Scientist: The target is a TetR family transcriptional regulator from Rubritalea.

Target sequence: MNRDSEISLEATDRRSRKREEKRQTIIAAAERIFHEKDLSHISMEEIAREADVAAGTLYNYFPGKEALFLEVFVNKLTPLFDEALAEWESDAPFKEKLRLVVNLHMSFIHSHKGFYEFLMTLGQPDFTAPGPFTGLVELCEGYLTRQTRAFERAQKSGEISNTLSPKFLARALRSLCWGMATEAVNRRKTQDLDSEVEPILELFWKGITQ

Starting minibinder: SRLDRLLRSYYDLIARNFSPRLADTFYRFAREQLRRHREESGDDDDDDDEADLRLAVRYFKNFLRFILYFFF

Backbone model:
């Protein structure tokens, strides 16, 4: 591989960087609009105007506004994961860990109710359907393991009772919170989710301190 | 093609936000599901078919729904 091959690779790399930069500009413009309006009230033409590109150019990057919406949303998930795990692994009293993590998730759904509603047009998760579950199970087991350690430590310290398995408790908390969020979305009352943090916490706390 | 670019962008997003292993799993799954769908329809159209693009978006949407579920 000589100068001609290196020049060709450099030109390809510059083209890829320019495409990615343009793509990120479009995503930033879309995020500003999604922050202000429901997905149902947004058009690709409006996004193109915000990004200062022709609509045809926008369609070269994204097949529709739904694709843009999903990409904006995925970038918000890692901060949520990281903050929740940091709290589980902190030195805070366990009841405060519970409060903060429940609040974090409920506030996330409240702040992004359009995303949650959009995802739920597929219905409830169906683990019997085809999916990329091998890698997904690995990610989920890693998160669940770190959550479970927090419950286990709280049992060993005596902050909570040790009559139920830590893994069961972690799964029970998830199921309770998911169920409450799903109900709120189905009733179009997601704005109330922040006020449900204390009732959820008190119910769960009574169950784990007996 | 547009499909190739879209699936590559999903790979990069998943690898960046989660892991390269999960990105590879998603990419292989999406490619296999698109292949099966094309065979079931009997359609020999190119990879940039609007139907293929919509399905790829639907697969990523479903992936994010499972991710969000496991965070509670």

All structures and outcomes here are computed predictions, with no experimental confirmation.

Is the binder mutant T25→L, R65→Y, Y69→R, F72→M predicted to bind less well than our starting template?

Colleague: Yes, weaker binding is predicted. Binder Y65 loses arginine's hydrogen bonds to the target backbone at L122, G123 and Q124. Binder R69 keeps target W178 but gives up P125, F127 and R174, while M72 loses target R174 and C177. These losses probably outweigh the extra packing by binder L25.

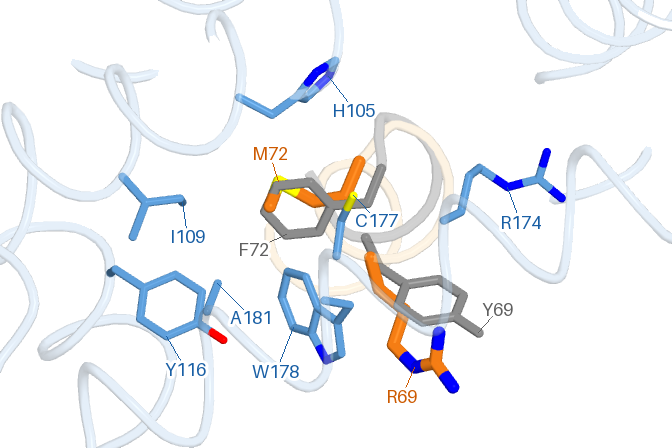
Binder F72→M and Y69→R near target H105, R174 and W178, with old side chains gray, new ones orange and target residues blue. Here and below, any dashes link polar atoms that lie close in one sampled model; the text goes by what most predictions agree on, which may be fewer bonds.

Scientist: Do L13→I, R58→K and F63→R reduce the binder's modelled hold?

Colleague: Yes, the predicted hold falls sharply. In the template, L13 rests against target E71 and V74, and R58 against target L122, while F63 has no stable partner. The mutant cannot be placed reliably, so contacts don't reveal the cause.

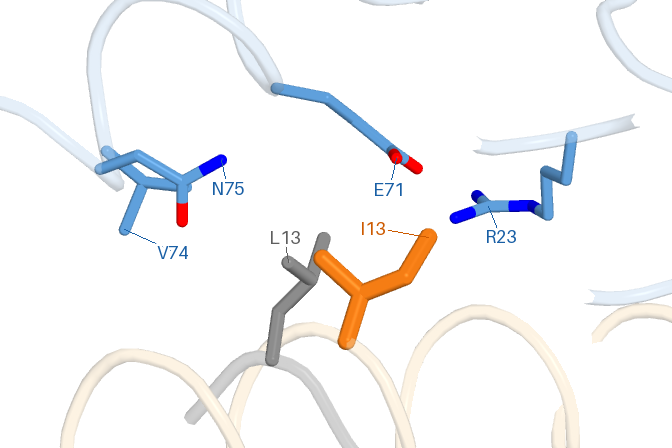
Binder L13→I, overlaid on the template's pose, near target E71 and V74.

Scientist: Give me a call on R5→Y, V57→Y, F66→A and L68→R: keep, cut, or indifferent?

Colleague: Cut; predicted binding is far worse, with no dependable bound structure. Template F66 lies against target F127, F133 and L136, and L68 against target F73, Y116 and W178. Removing a ring and adding a charge plausibly disrupts this hydrophobic packing.

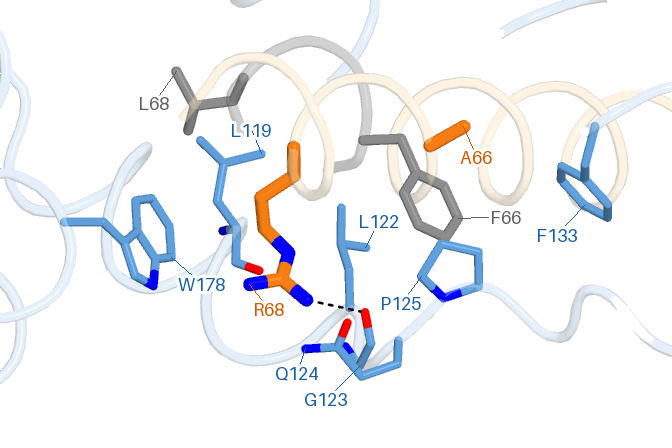
Binder L68→R and F66→A near target L119, F133 and W178.

Scientist: What is the expected effect of L13→F, Q33→M, K61→M and L64→A?

Colleague: They are expected to diminish binding greatly, leaving the binder's position uncertain. Template L13 and L64 both touch target V74, so enlarging one and shrinking the other may spoil the fit, though neither substitution is isolated.

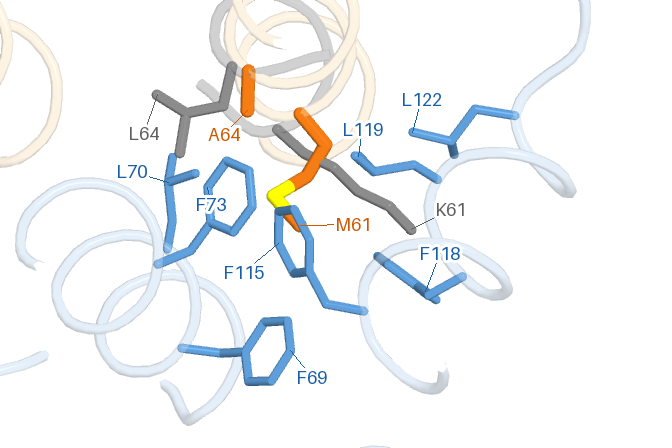
Binder K61→M and L64→A near target L70, F118 and L119.

Scientist: Is weaker binding predicted for R5→E, K61→A, F71→S and F72→M?

Colleague: No, better binding is predicted, and this becomes the template. Binder E5 forms a salt bridge with target R19, where two positive charges previously sat close. Binder S71 adds hydrogen bonds to target H105 and Y143, and M72's backbone bonds to target Q147. Binder A61 loses lysine's hydrogen bonds but still touches target L70 and F118. The charge reversal probably helps, but the gain belongs to the whole set.

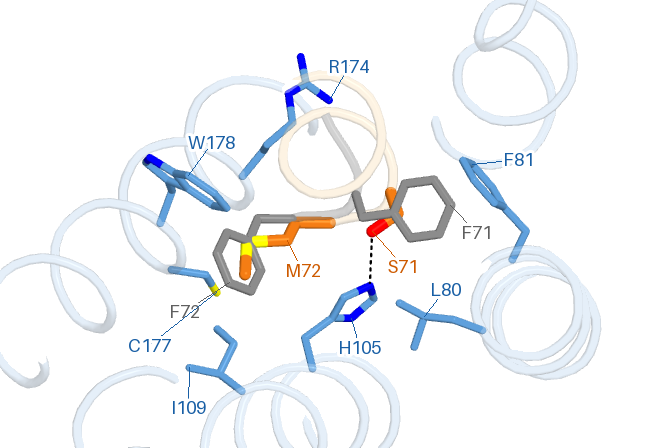
Binder F72→M and F71→S near target F81, H105 and W178.

Scientist: Do E5→R, E32→S, L53→M and M72→F loosen the predicted hold?

Colleague: Yes, the modelled hold is reduced. Restoring binder R5 breaks the salt bridge to target R19. Binder M53 and F72 keep their predecessors' packing partners, and position 32 has no persistent contact either way, so the lost charge pair is the likeliest cause.

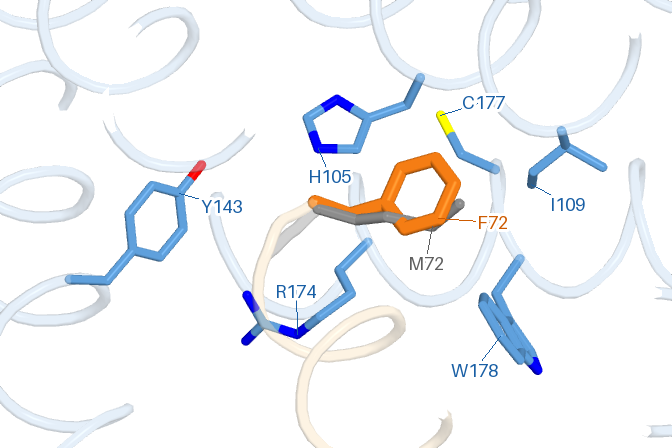
Binder M72→F near target H105, Y143 and W178.

Scientist: Keep, cut, or indifferent on F66→V, L68→V, Y69→M and F70→S?

Colleague: Cut; computed binding worsens greatly. These smaller side chains on the binder's third helix reach less of the target. V66 loses target F133 and V137, V68 loses target F108, and both M69 and S70 lose target R174. This largely hydrophobic surface appears to need bulk.

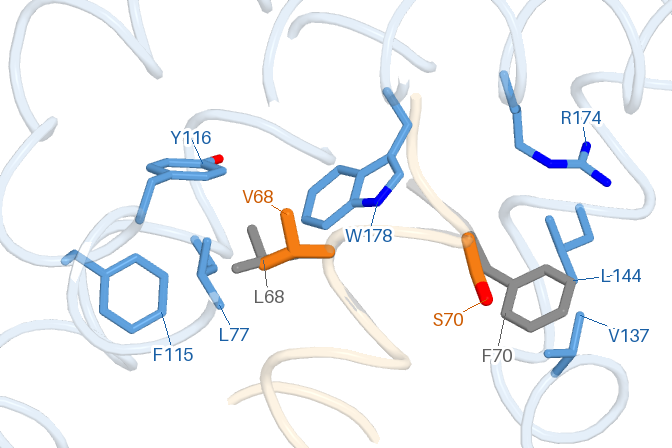
Binder L68→V and F70→S near target L77, L144 and W178.

Scientist: What should I expect from R16→S, N17→D, F60→L and F63→Y?

Colleague: Much weaker binding is expected, with no trustworthy placement. Template N17 hydrogen-bonds to target N75 and T78, and F60 covers target L70 and V74. Aspartate lacks asparagine's side-chain hydrogen-bond donor, and leucine offers less surface than phenylalanine; either could matter.

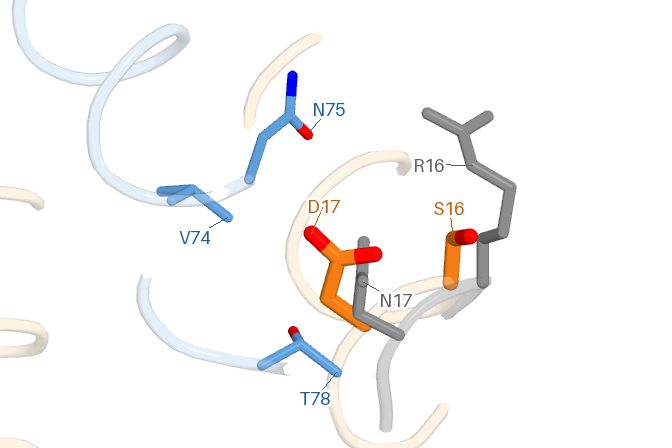
Binder N17→D and R16→S near target V74, N75 and T78.

Scientist: Would the L6→K, F60→H, S71→Q mutant be expected to bind less well than the template?

Colleague: Yes, far weaker binding is predicted, and its arrangement is unresolved. Binder H60 would bring a polar ring to target L70 and V74, which may suit them poorly. The shares of the other substitutions are unclear.

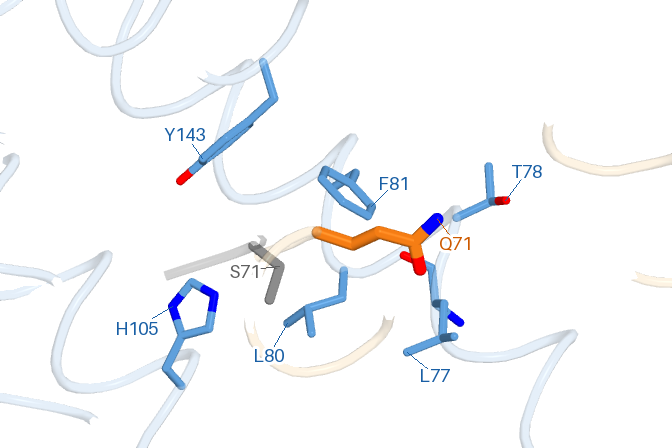
Binder S71→Q, overlaid on the template's pose, near target F81, H105 and Y143.

Scientist: Is the computed hold reduced by R54→A, R58→Y, R65→Y and L68→Y?

Colleague: Yes, the predicted hold drops steeply, and no convincing complex emerges. Template R58 hydrogen-bonds to the target backbone at L122, and R65 does so at target L119 and G123. Tyrosine probably cannot reproduce arginine's flexible reach to those backbone groups.

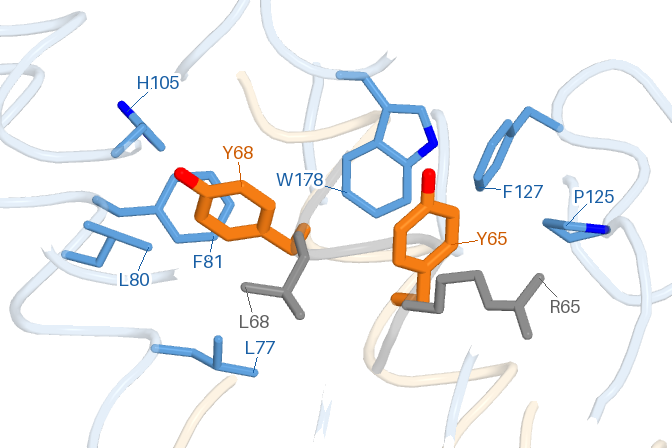
Binder R65→Y and L68→Y, overlaid on the template's pose, near target L77, P125 and W178.

Scientist: Your call on L22→M, T25→E and S71→M: keep, cut, or indifferent?

Colleague: Keep; predicted binding improves, making this the template. Binder E25 hydrogen-bonds to target T134 and G135, where threonine had no lasting contact. They begin a helix, whose exposed backbone amides generally suit a carboxylate. Binder M71 gives up serine's side-chain hydrogen bond but adds packing against target L139, C140 and Y143, and binder M22 adds target G135. Any of these could contribute.

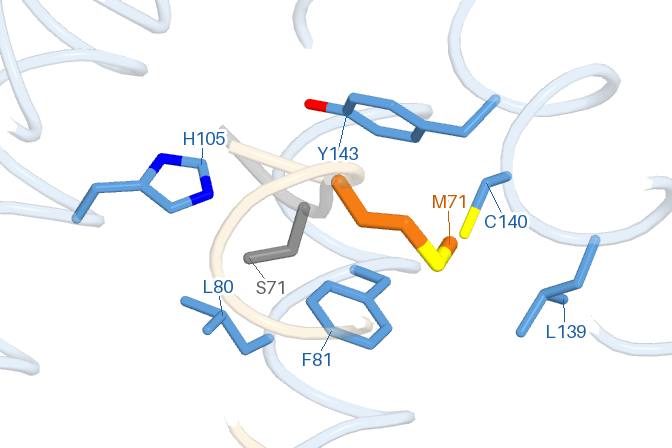
Binder S71→M near target F81, L139, C140 and Y143.

Scientist: What is the expected effect of R2→E, L6→S, E50→F and L53→H?

Colleague: Binding is expected to diminish greatly. Binder E2 loses arginine's hydrogen bond to the backbone of target Y59, and the unchanged E5 loses its salt bridge to target R19. Binder H53 still meets target P63, so the damage seems centred on the binder's first helix.

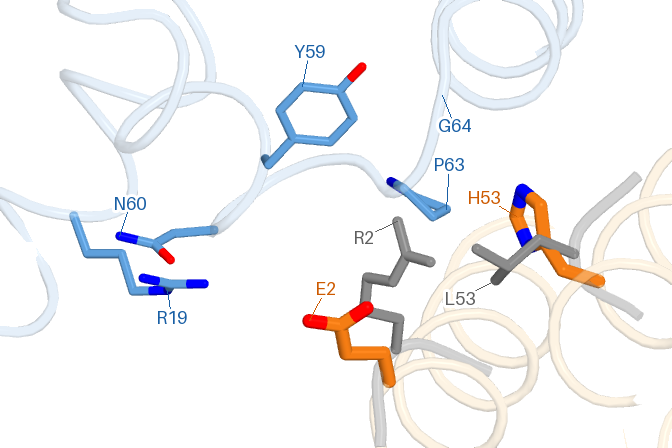
Binder R2→E and L53→H near target R19, Y59 and P63.

Scientist: Is weaker binding expected with Y10→F, N17→L and F63→G?

Colleague: Yes, much weaker binding is predicted, without a reliable bound geometry. Leucine cannot make binder N17's side-chain hydrogen bond to target N75. Glycine removes binder F63's ring, which now lies against target F127, F133 and L136, and may also destabilize the helix.

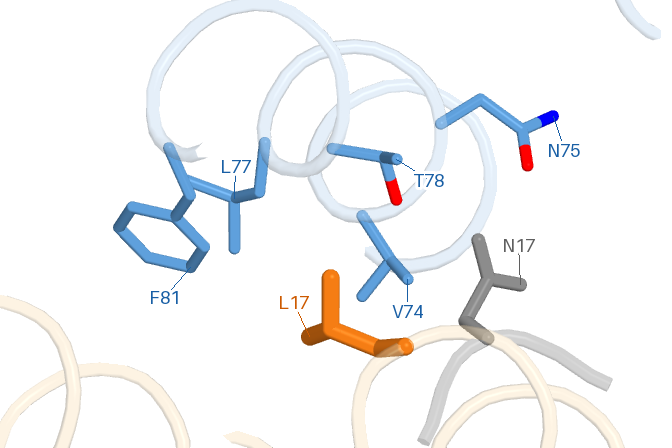
Binder N17→L near target V74, N75 and T78.

Scientist: Do M22→F, F29→L, R36→K and R65→F weaken the predicted hold?

Colleague: Yes, the computed hold is reduced. Binder L29 touches target P132 instead of spanning D126, F127, A129 and F133. Binder F65 still packs but loses the bonds to the target backbone, and binder R21 lets go of target T134. New contacts from binder Y10 apparently don't compensate.

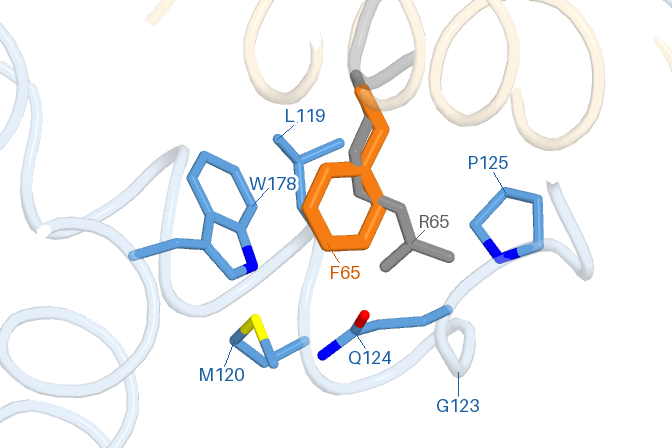
Binder R65→F near target L119, G123 and W178.

Scientist: Keep, cut, or indifferent for M22→V, E25→L, A61→L and Y69→M?

Colleague: Cut; modelled binding is far worse, and the binder finds no clear position. Leucine cannot replace binder E25's hydrogen bonds to target T134 and G135, and binder M69 lacks the ring that meets target R174 and W178. Both are plausible causes.

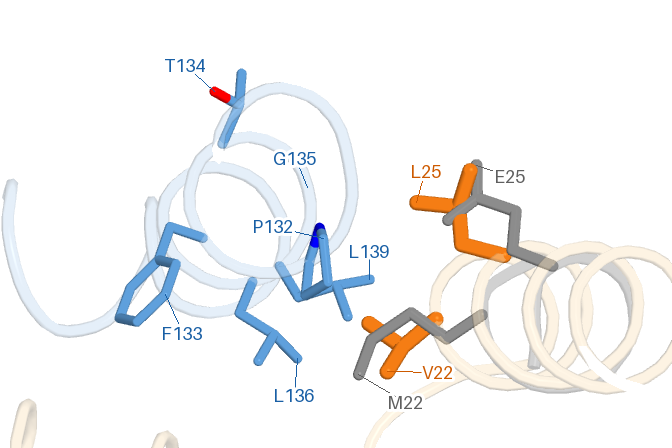
Binder E25→L and M22→V near target T134, G135 and L136.

Scientist: What effect is expected from S9→R, R21→H, I67→Y and M71→F?

Colleague: They are expected to diminish binding. Binder H21 loses the salt bridge to target E138 and the hydrogen bond to T134. Binder R9 gains salt bridges to target E20 and E71 but approaches the target's positive R23. Binder Y67 and F71 both still contact target F81, so the polar changes may matter more.

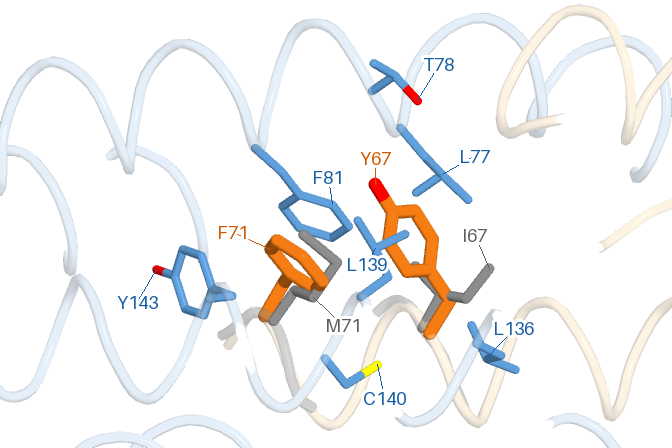
Binder M71→F and I67→Y near target F81, L139 and Y143.

Scientist: Is the F29→E, R36→K, F60→M, Y69→R mutant predicted to bind less well?

Colleague: Yes, far weaker binding is expected, with no credible docked structure. Template F29 lies against target D126, and Y69 against target R174. Each ring gives way to a charge matching its neighbour's, so repulsion may compound the lost packing.

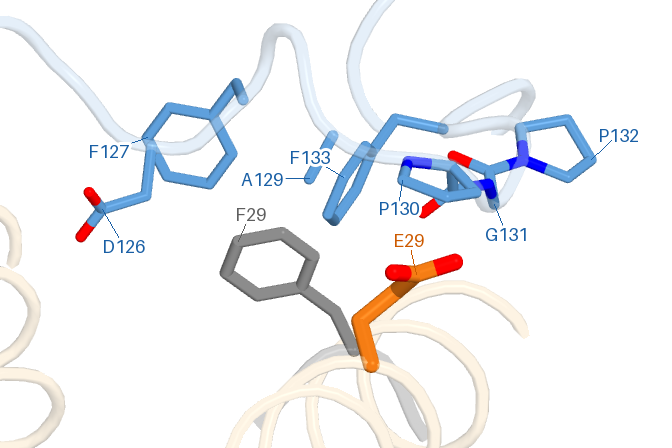
Binder F29→E, overlaid on the template's pose, near target D126, F127 and F133.

Scientist: Which design is best overall?

Colleague: The template carrying R5→E, L22→M, T25→E, K61→A, F71→M and F72→M. It is predicted to bind far better than the start, with a confidently modelled interface.

Its sequence: SRLDELLRSYYDLIARNFSPRMADEFYRFAREQLRRHREESGDDDDDDDEADLRLAVRYFANFLRFILYFMM

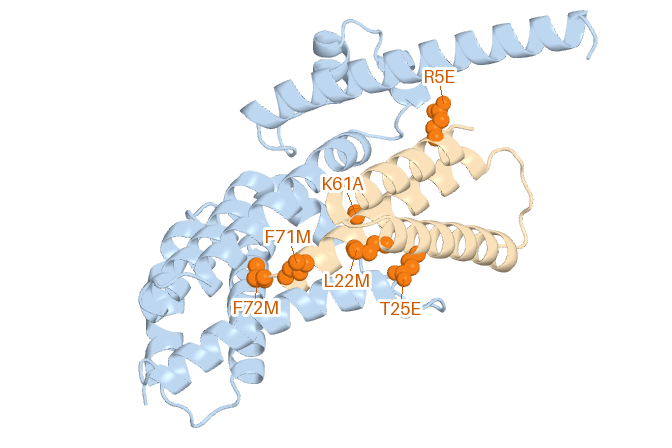
The final complex, with the target pale blue, the binder pale orange and side chains differing from the start as orange spheres.

Scientist: What does this target want from a binder?

Colleague: The predictions favor a large hydrophobic face on the binder's third helix: F60 and L64 against target V74, F63 and F66 against target F127 and L136, I67 and M71 against target F81, F70 against target C140, and L68, Y69 and M72 around target W178. Binder F18, M22 and F29 extend that surface.

Around it, they favor matched polar groups: acidic E5 opposite target R19, basic R21 opposite target E138, E25 at the target helix beginning with T134, and N17's amide beside target N75. Arginines at binder positions 2, 58 and 65 reach the target backbone.

They disfavor shrinking the hydrophobic face, putting charges into it, pairing like charges, and trading those hydrogen-bonding side chains for hydrophobic bulk. Because the substitutions come in groups, each preference at a single position remains an inference.